The target is an acylphosphatase from Planctomycetia.

Target sequence: MNMSEKIRVKAIYNGTVQGVGFRATTAMLAENAGVTGTVRNLPDGSVELVAEGWPGDVDAYLDRIAEQLRHRIDTVDLRRGPATDEFDRFRIAY

Starting antibody Fv, with each chain numbered sequentially: VH: QVQLVQSGAEVQKPGASVKVSCKASGYTFTYYEINWVRQATGQGLEWMGWMIFVISLPGYAQKFQGRVTLTRNTSISTAYMELTSLRSEDTAVYYCATIELTEENPHKYFQYWGQGTLVTVSS VL: DIQLTQSPSSLSASVGDSVTITCRASQGINNELAWYQQRPGKVPEVLIYAASTLQSGVPSRFSGSGSGTDFTLTISSLQPEDVATYYCQKLNNIPYTFGQGTRLEIK

The predicted pose of the binder on its target:
Amino acid sequence: MNMSEKIRVKAIYNGTVQGVGFRATTAMLAENAGVTGTVRNLPDGSVELVAEGWPGDVDAYLDRIAEQLRHRIDTVDLRRGPATDEFDRFRIAY
Amino acid sequence: QVQLVQSGAEVQKPGASVKVSCKASGYTFTYYEINWVRQATGQGLEWMGWMIFVISLPGYAQKFQGRVTLTRNTSISTAYMELTSLRSEDTAVYYCATIELTEENPHKYFQYWGQGTLVTVSS
Amino acid sequence: DIQLTQSPSSLSASVGDSVTITCRASQGINNELAWYQQRPGKVPEVLIYAASTLQSGVPSRFSGSGSGTDFTLTISSLQPEDVATYYCQKLNNIPYTFGQGTRLEIK
Repeated sequence: MNMSEKIRVKAIYNGTVQGVGFRATTAMLAENAGVTGTVRNLPDGSVELVAEGWPGDVDAYLDRIAEQLRHRIDTVDLRRGPATDEFDRFRIAY
Repeated sequence: QVQLVQSGAEVQKPGASVKVSCKASGYTFTYYEINWVRQATGQGLEWMGWMIFVISLPGYAQKFQGRVTLTRNTSISTAYMELTSLRSEDTAVYYCATIELTEENPHKYFQYWGQGTLVTVSS
Repeated sequence: DIQLTQSPSSLSASVGDSVTITCRASQGINNELAWYQQRPGKVPEVLIYAASTLQSGVPSRFSGSGSGTDFTLTISSLQPEDVATYYCQKLNNIPYTFGQGTRLEIK
């Protein structure tokens, strides 16, 4: 097991999540949040978020997303793993 | 190594409410889905609802919509299930159970279960 | 909502027998089905997930198969400790509905 404290979270948001500023809001919330990663629309109408960082930073980031966008989210599929360090910043992906 | 410890048995009257707690230990609990299941004596398992613990996002079975509320307190790693407008048919053992999702094992199943909390509703 | 129907509702078998329990979903759920054992007086425990993957620590006499709508739990060489009620559960999306259960007894 890697004893690194950094984590990776992959979240698939379902609901009224495309075409409503969801990706832009999640990218704005990532500024100065200590997270790297991506957010993108998926063909099935969902939004995929990948976030990496220290557990406390990722927790806080996800909590802020829920606070601001809960009214648009019907469900989320959330998965955790070790950070891959593949991202140098947070970006909207297409 | 997640351990789930639930609050003790409750006796309630019809029309009252009950709030059952489920306390977790372990540093990775934040990324678990917490599910609530009940089982009346001699009956099957009935899924009531779930919550993504870290973001406090609940979902409810249609049967319980409007009567059940799922909440949590992250600082003490505790989830709560509150059931209102109790009836005698709500007499059951109530379980919390967890789904641990990782990239290595993305499949869902209820891996850890609390010990159960008996709620008895009688006049 | 997708319903799960288990068959049989109960069965009685002898030590050493092979028994089969089926679970049918009213709509397709791919392989997103789990099987649980609940021994008398105990909490449920997972046996099988993803239709056919055996949970760590579960004896190899338990096996699962199926996909889509039709699923099977098989217990080969039944042991006395296998007296329990067995439940299937779908996990493709919420609600995470359980089958009604199958009670297994040893004669």

All structures and binding changes described here are computed predictions, not measurements.

Step 1 makes heavy P106Q in CDR-H3, where the proline hydrogen-bonds through its backbone to target R79. Predicted affinity for the target improves, and the variant becomes the running best. The glutamine only grazes R79, but heavy Y31 gains packing against target D59 and L62, and heavy E103 against target G81, while heavy L57 loses target T75. The benefit may be indirect, with the loop settling differently once the proline ring no longer constrains it.

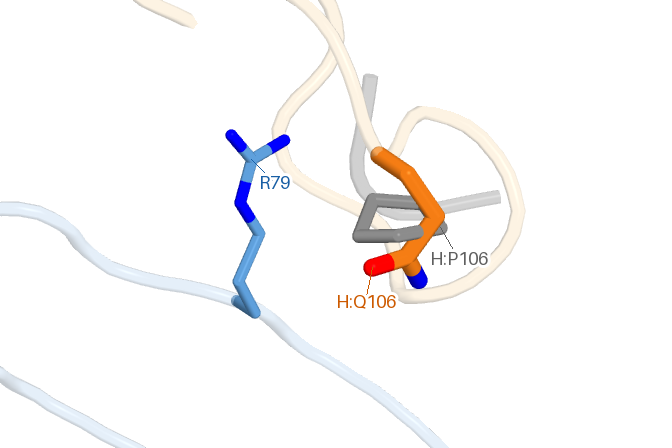
Heavy P106Q beside target R79, with the old side chain in gray, the new one in orange and target residues in blue. Throughout, dashed lines are the polar contacts of just the one model drawn; the description keeps to bonds found in a majority of the models.

Step 2 combines heavy F29Q/E103L. F29, in CDR-H1, has no steady contact with the target, while E103, in CDR-H3, touches target G81 and shares a backbone hydrogen bond with target R80. The variant is predicted to be a better binder than the running best, and both mutations are carried forward. Heavy Q29 now rests against R80. Heavy L103 keeps the backbone bond and lies against target R8, R79, R80 and G81. Arginine has a hydrocarbon stem beneath its charged tip, which may suit leucine, although this step cannot divide the credit between the mutations.

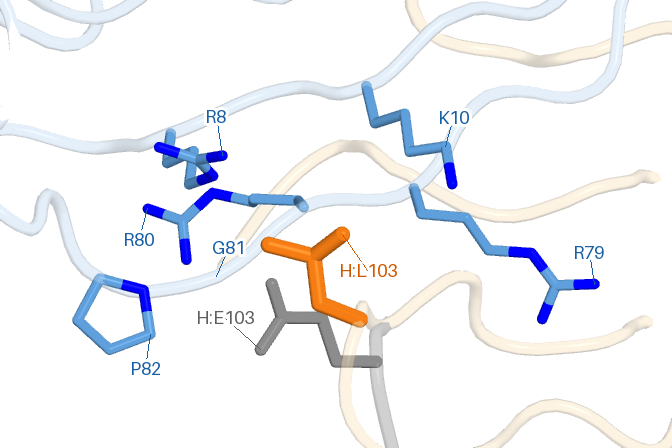
Heavy E103L with target R8, K10 and R79 through P82.

Step 3 makes heavy L101G in CDR-H3. The leucine sits against target L78 and forms a backbone hydrogen bond with target R80. The variant loses a great deal of predicted affinity and is set aside. Glycine keeps the bond but has no side chain to meet L78, and heavy S56 loses its backbone hydrogen bond to target R70. Lost hydrophobic contact and a looser loop are plausible causes.

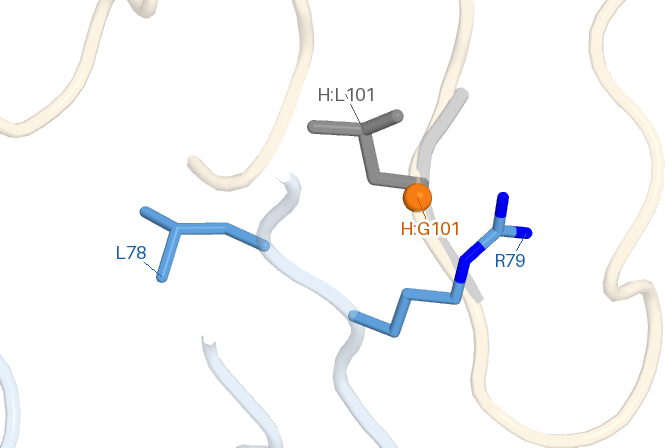
Heavy L101G with target L78 and R79.

Step 4 pairs heavy L101R/N105I, replacing the same leucine along with a CDR-H3 asparagine whose backbone hydrogen-bonds to target R79. Swapping these in is expected to leave a much weaker binder, so the running best stands. The variant cannot be placed reliably on the target, leaving no new contacts to interpret. Arginine may be a poor match for hydrophobic target L78 and its positive neighbors, but either mutation could be responsible.

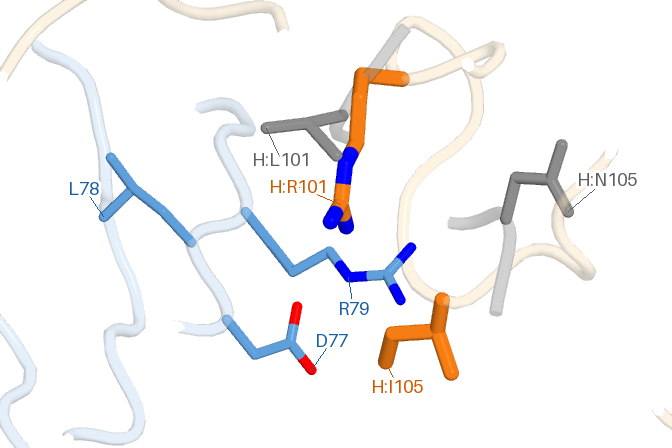
Heavy L101R/N105I laid onto the earlier design's pose, with target D77, L78 and R79.

Step 5 turns to CDR-H2 with heavy L57K, where the leucine contacts target V76. With this mutation, predicted binding weakens, and the leucine stays. The lysine hydrogen-bonds to the backbone of target I73, but the V76 contact disappears, as does the bond from heavy S56 to target R70. An exposed hydrogen bond probably cannot repay lost nonpolar packing, particularly with a new positive charge near R70.

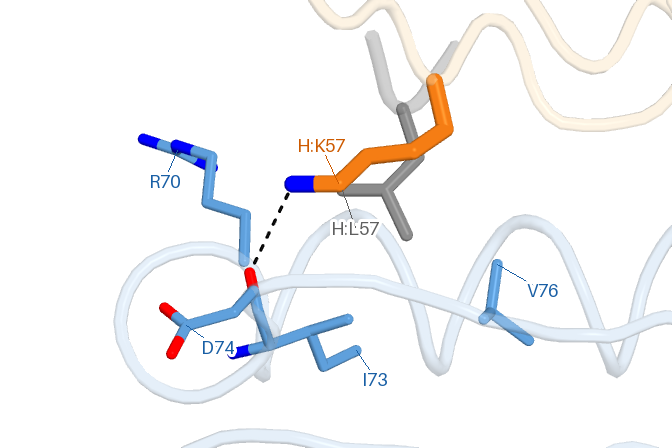
Heavy L57K with target R70, I73, D74 and V76.

Step 6 makes heavy T102E, at a CDR-H3 threonine that only brushes target R79 and R80. Predicted affinity is reduced, and the mutation is dropped. The glutamate is just as loosely engaged and forms no salt bridge with either arginine. The contacts do not explain the loss, but they show that placing opposite charges near each other does not ensure that they pair.

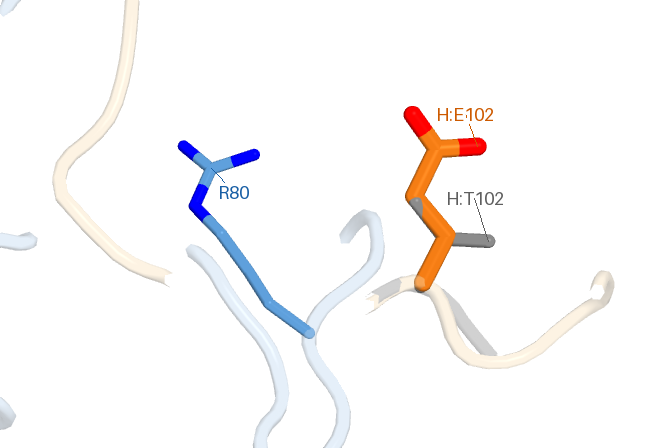
Heavy T102E beside target R80.

Step 7 combines heavy T102P/L103Y. The threonine skims target R79 and R80, while the leucine covers target R8 and R79 through G81 and bonds to the R80 backbone. The variant is predicted to be a far poorer binder than the running best and is not kept. Heavy P102 now contacts R79 and takes over the backbone bond, while heavy Y103 lies against target R80, G81 and P82, no longer reaching R8. Heavy Y31 loses target L62 and L78, and heavy I52 loses target V76. The pair seems to reseat the loop at the expense of hydrophobic contacts elsewhere, though neither mutation can be singled out.

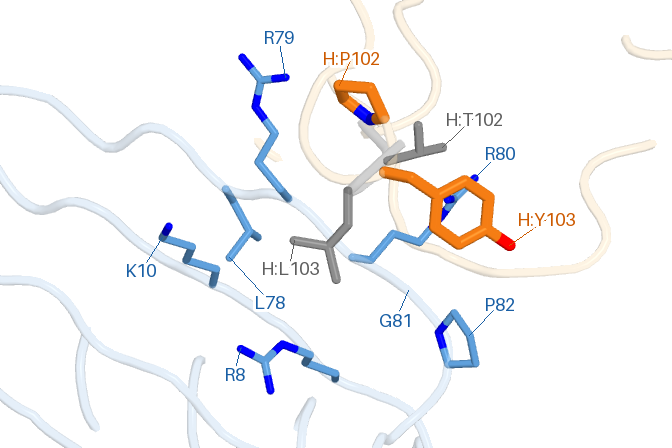
Heavy T102P/L103Y with target R8, K10 and L78 through P82.

Step 8 makes heavy L57R, again replacing the leucine that meets target V76. The variant suffers a large loss of predicted affinity and is discarded. No trustworthy binding arrangement emerges. Taken with the lysine result, this suggests that a long, positively charged side chain is ill suited to the patch around V76.

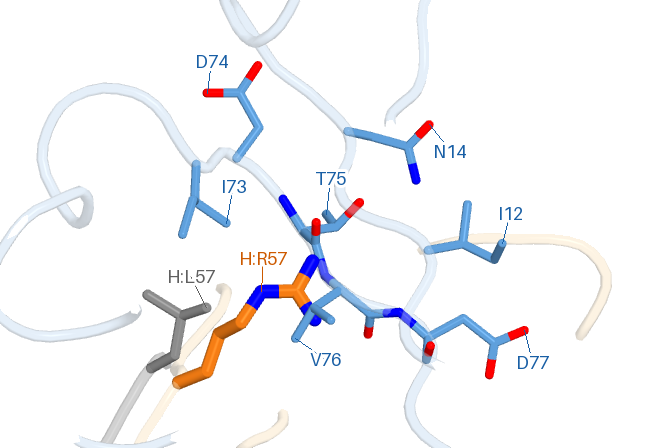
Heavy L57R laid onto the earlier design's pose, with target I12, N14 and I73 through D77.

Step 9 makes heavy W50N in CDR-H2, where the tryptophan makes only glancing contact with target T75 and V76. Swapping in asparagine is expected to give a stronger binder, and this becomes the running best. Heavy N50 has no steady target contact, and heavy I52 loses its contact with target L78, so the contacts do not account for the gain. Removing a bulky ring may let the neighboring loops sit more comfortably.

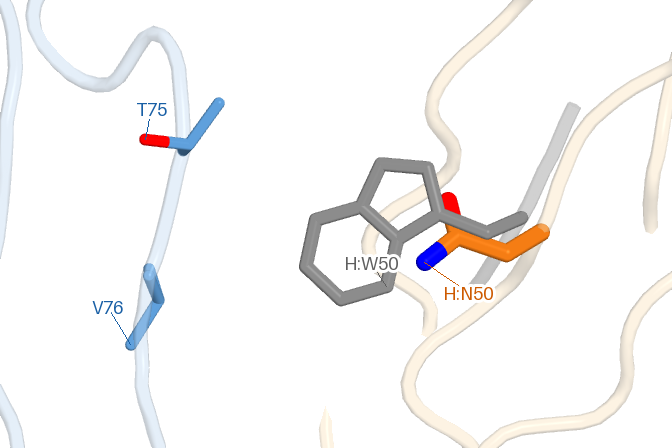
Heavy W50N with target T75 and V76.

Step 10 makes heavy S56Y, at the CDR-H2 serine whose backbone hydrogen-bonds to target R70. With tyrosine, predicted binding holds about steady, and the running best keeps its serine. The tyrosine preserves the bond and leans against R70, while heavy I52 regains target L78. Because the bond uses the backbone, either residue can supply it, and the added contacts appear to be worth little overall.

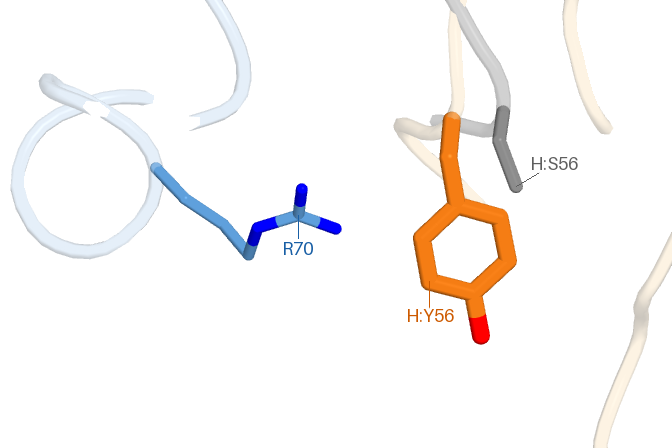
Heavy S56Y beside target R70.

Step 11 combines heavy Y31E/L101E. The CDR-H1 tyrosine nestles among target I7, V9, D59, L62, L78 and R80 and hydrogen-bonds to D59, while the leucine meets L78 and the R80 backbone. Predicted affinity is sharply reduced, and both mutations are rejected. The binder shifts on the target. Heavy E31 makes no steady contact, and heavy E101 trades L78 for target R79, with a hydrogen bond to the R80 backbone. Heavy I55, L57 and Q106 pick up contacts, but heavy Q29 loses R80 and heavy L103 loses target R8 and R79. Charged groups probably cannot stand in for residues that cover so much nonpolar surface, although each mutation's share is unknown.

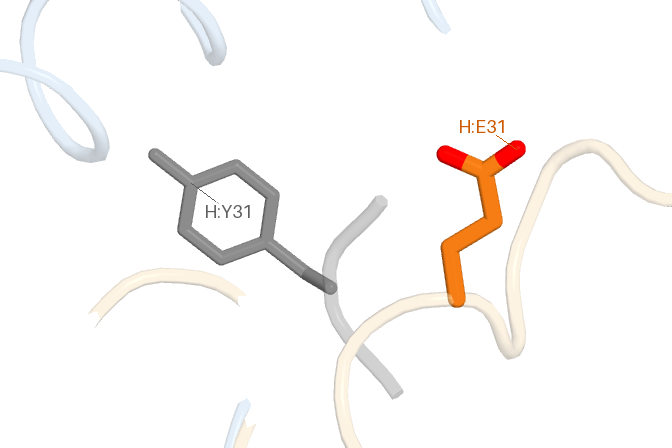
Heavy Y31E, with the old binder laid onto the new pose and no target residue close enough to be drawn.

Step 12 makes heavy L57W, at the leucine touching target V76. The variant is predicted to be a better binder than the running best and takes its place. Tryptophan retains V76 and also reaches target A66, R70 and I73, bridging the helix and the adjacent strand. Its broad, uncharged ring likely covers this largely nonpolar patch in a way that leucine is too small, and lysine and arginine too polar, to match.

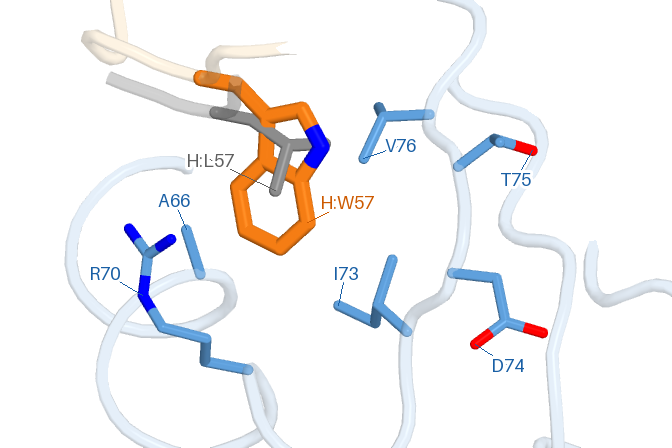
Heavy L57W with target A66, R70 and I73 through V76.

Step 13 makes heavy L101F, replacing the leucine that contacts target L78 and bonds to the target R80 backbone. The variant loses much of its predicted affinity, and leucine is retained. Phenylalanine still touches L78, but the backbone bond is gone. Heavy Y31 loses target I7 and heavy L103 loses target K10, a contact present in the running best. Heavy I55 gains target A66 and V76, and heavy K108 moves away from the like-charged target R79, evidently without making up the difference. The ring probably holds the two backbones apart. Together with the glycine result, this suggests that size and shape matter here as well as hydrophobicity.

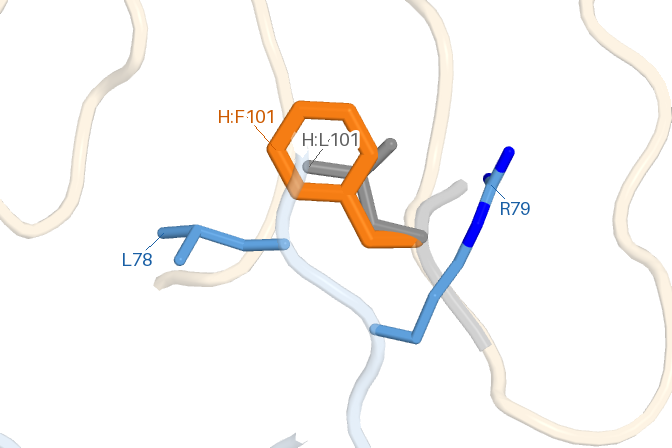
Heavy L101F with target L78 and R79.

Step 14 makes heavy L103W. The leucine lies against target R8, K10, R79, R80 and G81 and holds a backbone bond to R80. Swapping in tryptophan is expected to leave a weaker binder, so it is not adopted. The ring keeps the bond and the other contacts but loses R79, and heavy K108 again parts from that arginine. The compact leucine seems to fit among these long side chains better than a wide, flat ring.

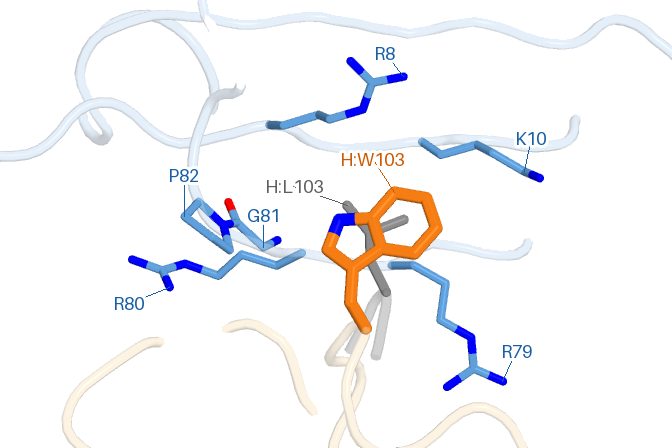
Heavy L103W with target R8, K10 and R79 through P82.

Step 15 makes heavy L103E, restoring the starting residue in place of that same leucine. With glutamate, predicted binding weakens greatly, and the running best is unchanged. Only the backbone bond to target R80 and the contact with target G81 survive. Despite the surrounding positive charges, this site appears to reward packing against the arginine and lysine stems. The reversal also supports a contribution from E103L in step 2, while F29Q remains untested on its own.

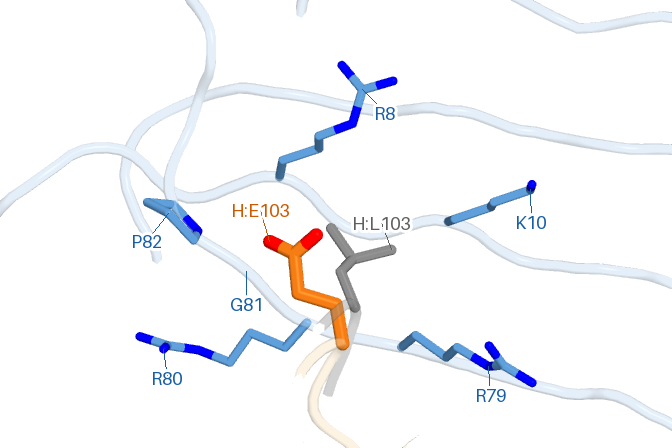
Heavy L103E with target R8, K10 and R79 through P82.

The best design overall comes from step 12. It carries heavy F29Q/W50N/L57W/E103L/P106Q, has a confidently modelled interface and is predicted to bind far better than the starting antibody.

Final design: VH: QVQLVQSGAEVQKPGASVKVSCKASGYTQTYYEINWVRQATGQGLEWMGNMIFVISWPGYAQKFQGRVTLTRNTSISTAYMELTSLRSEDTAVYYCATIELTLENQHKYFQYWGQGTLVTVSS VL: DIQLTQSPSSLSASVGDSVTITCRASQGINNELAWYQQRPGKVPEVLIYAASTLQSGVPSRFSGSGSGTDFTLTISSLQPEDVATYYCQKLNNIPYTFGQGTRLEIK

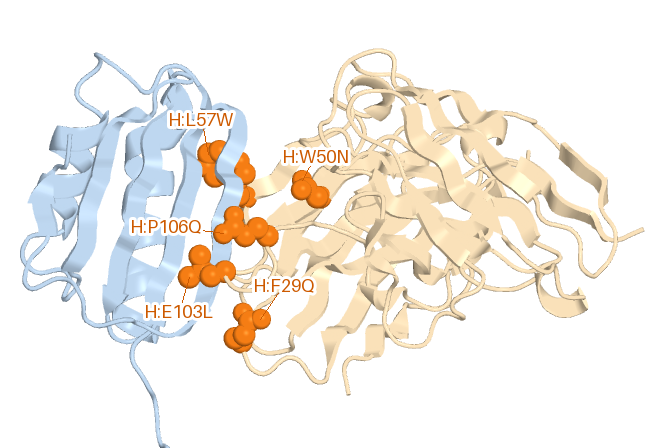
The whole final complex, with the target in pale blue, the binder in pale orange and the side chains that differ from the start as orange spheres.

For this target, the predictions favor well-fitted hydrophobic side chains along the strand from I73 to G81 and the neighboring helix, together with backbone hydrogen bonds to target R80. They favor leucine at heavy 101 against target L78, leucine at heavy 103 among the stems of target R8, K10, R79 and R80, and tryptophan at heavy 57 across target A66, R70, I73 and V76. Tyrosine at heavy 31 makes extensive contacts around target V9, D59 and L62, though it is never changed alone. Heavy I52, V54 and I55 add nonpolar packing, heavy K108 forms a salt bridge with target D77, and light I94 touches target T75, all untested by mutation. Away from these contacts, asparagine is preferred to tryptophan at heavy 50 and glutamine to proline at heavy 106, while heavy 56 accepts serine or tyrosine.

The predictions argue against positive charges at heavy 57, glycine or phenylalanine at heavy 101, and tryptophan at heavy 103. They also discourage placing glutamate at heavy 102 or 103 simply because the target is positively charged nearby.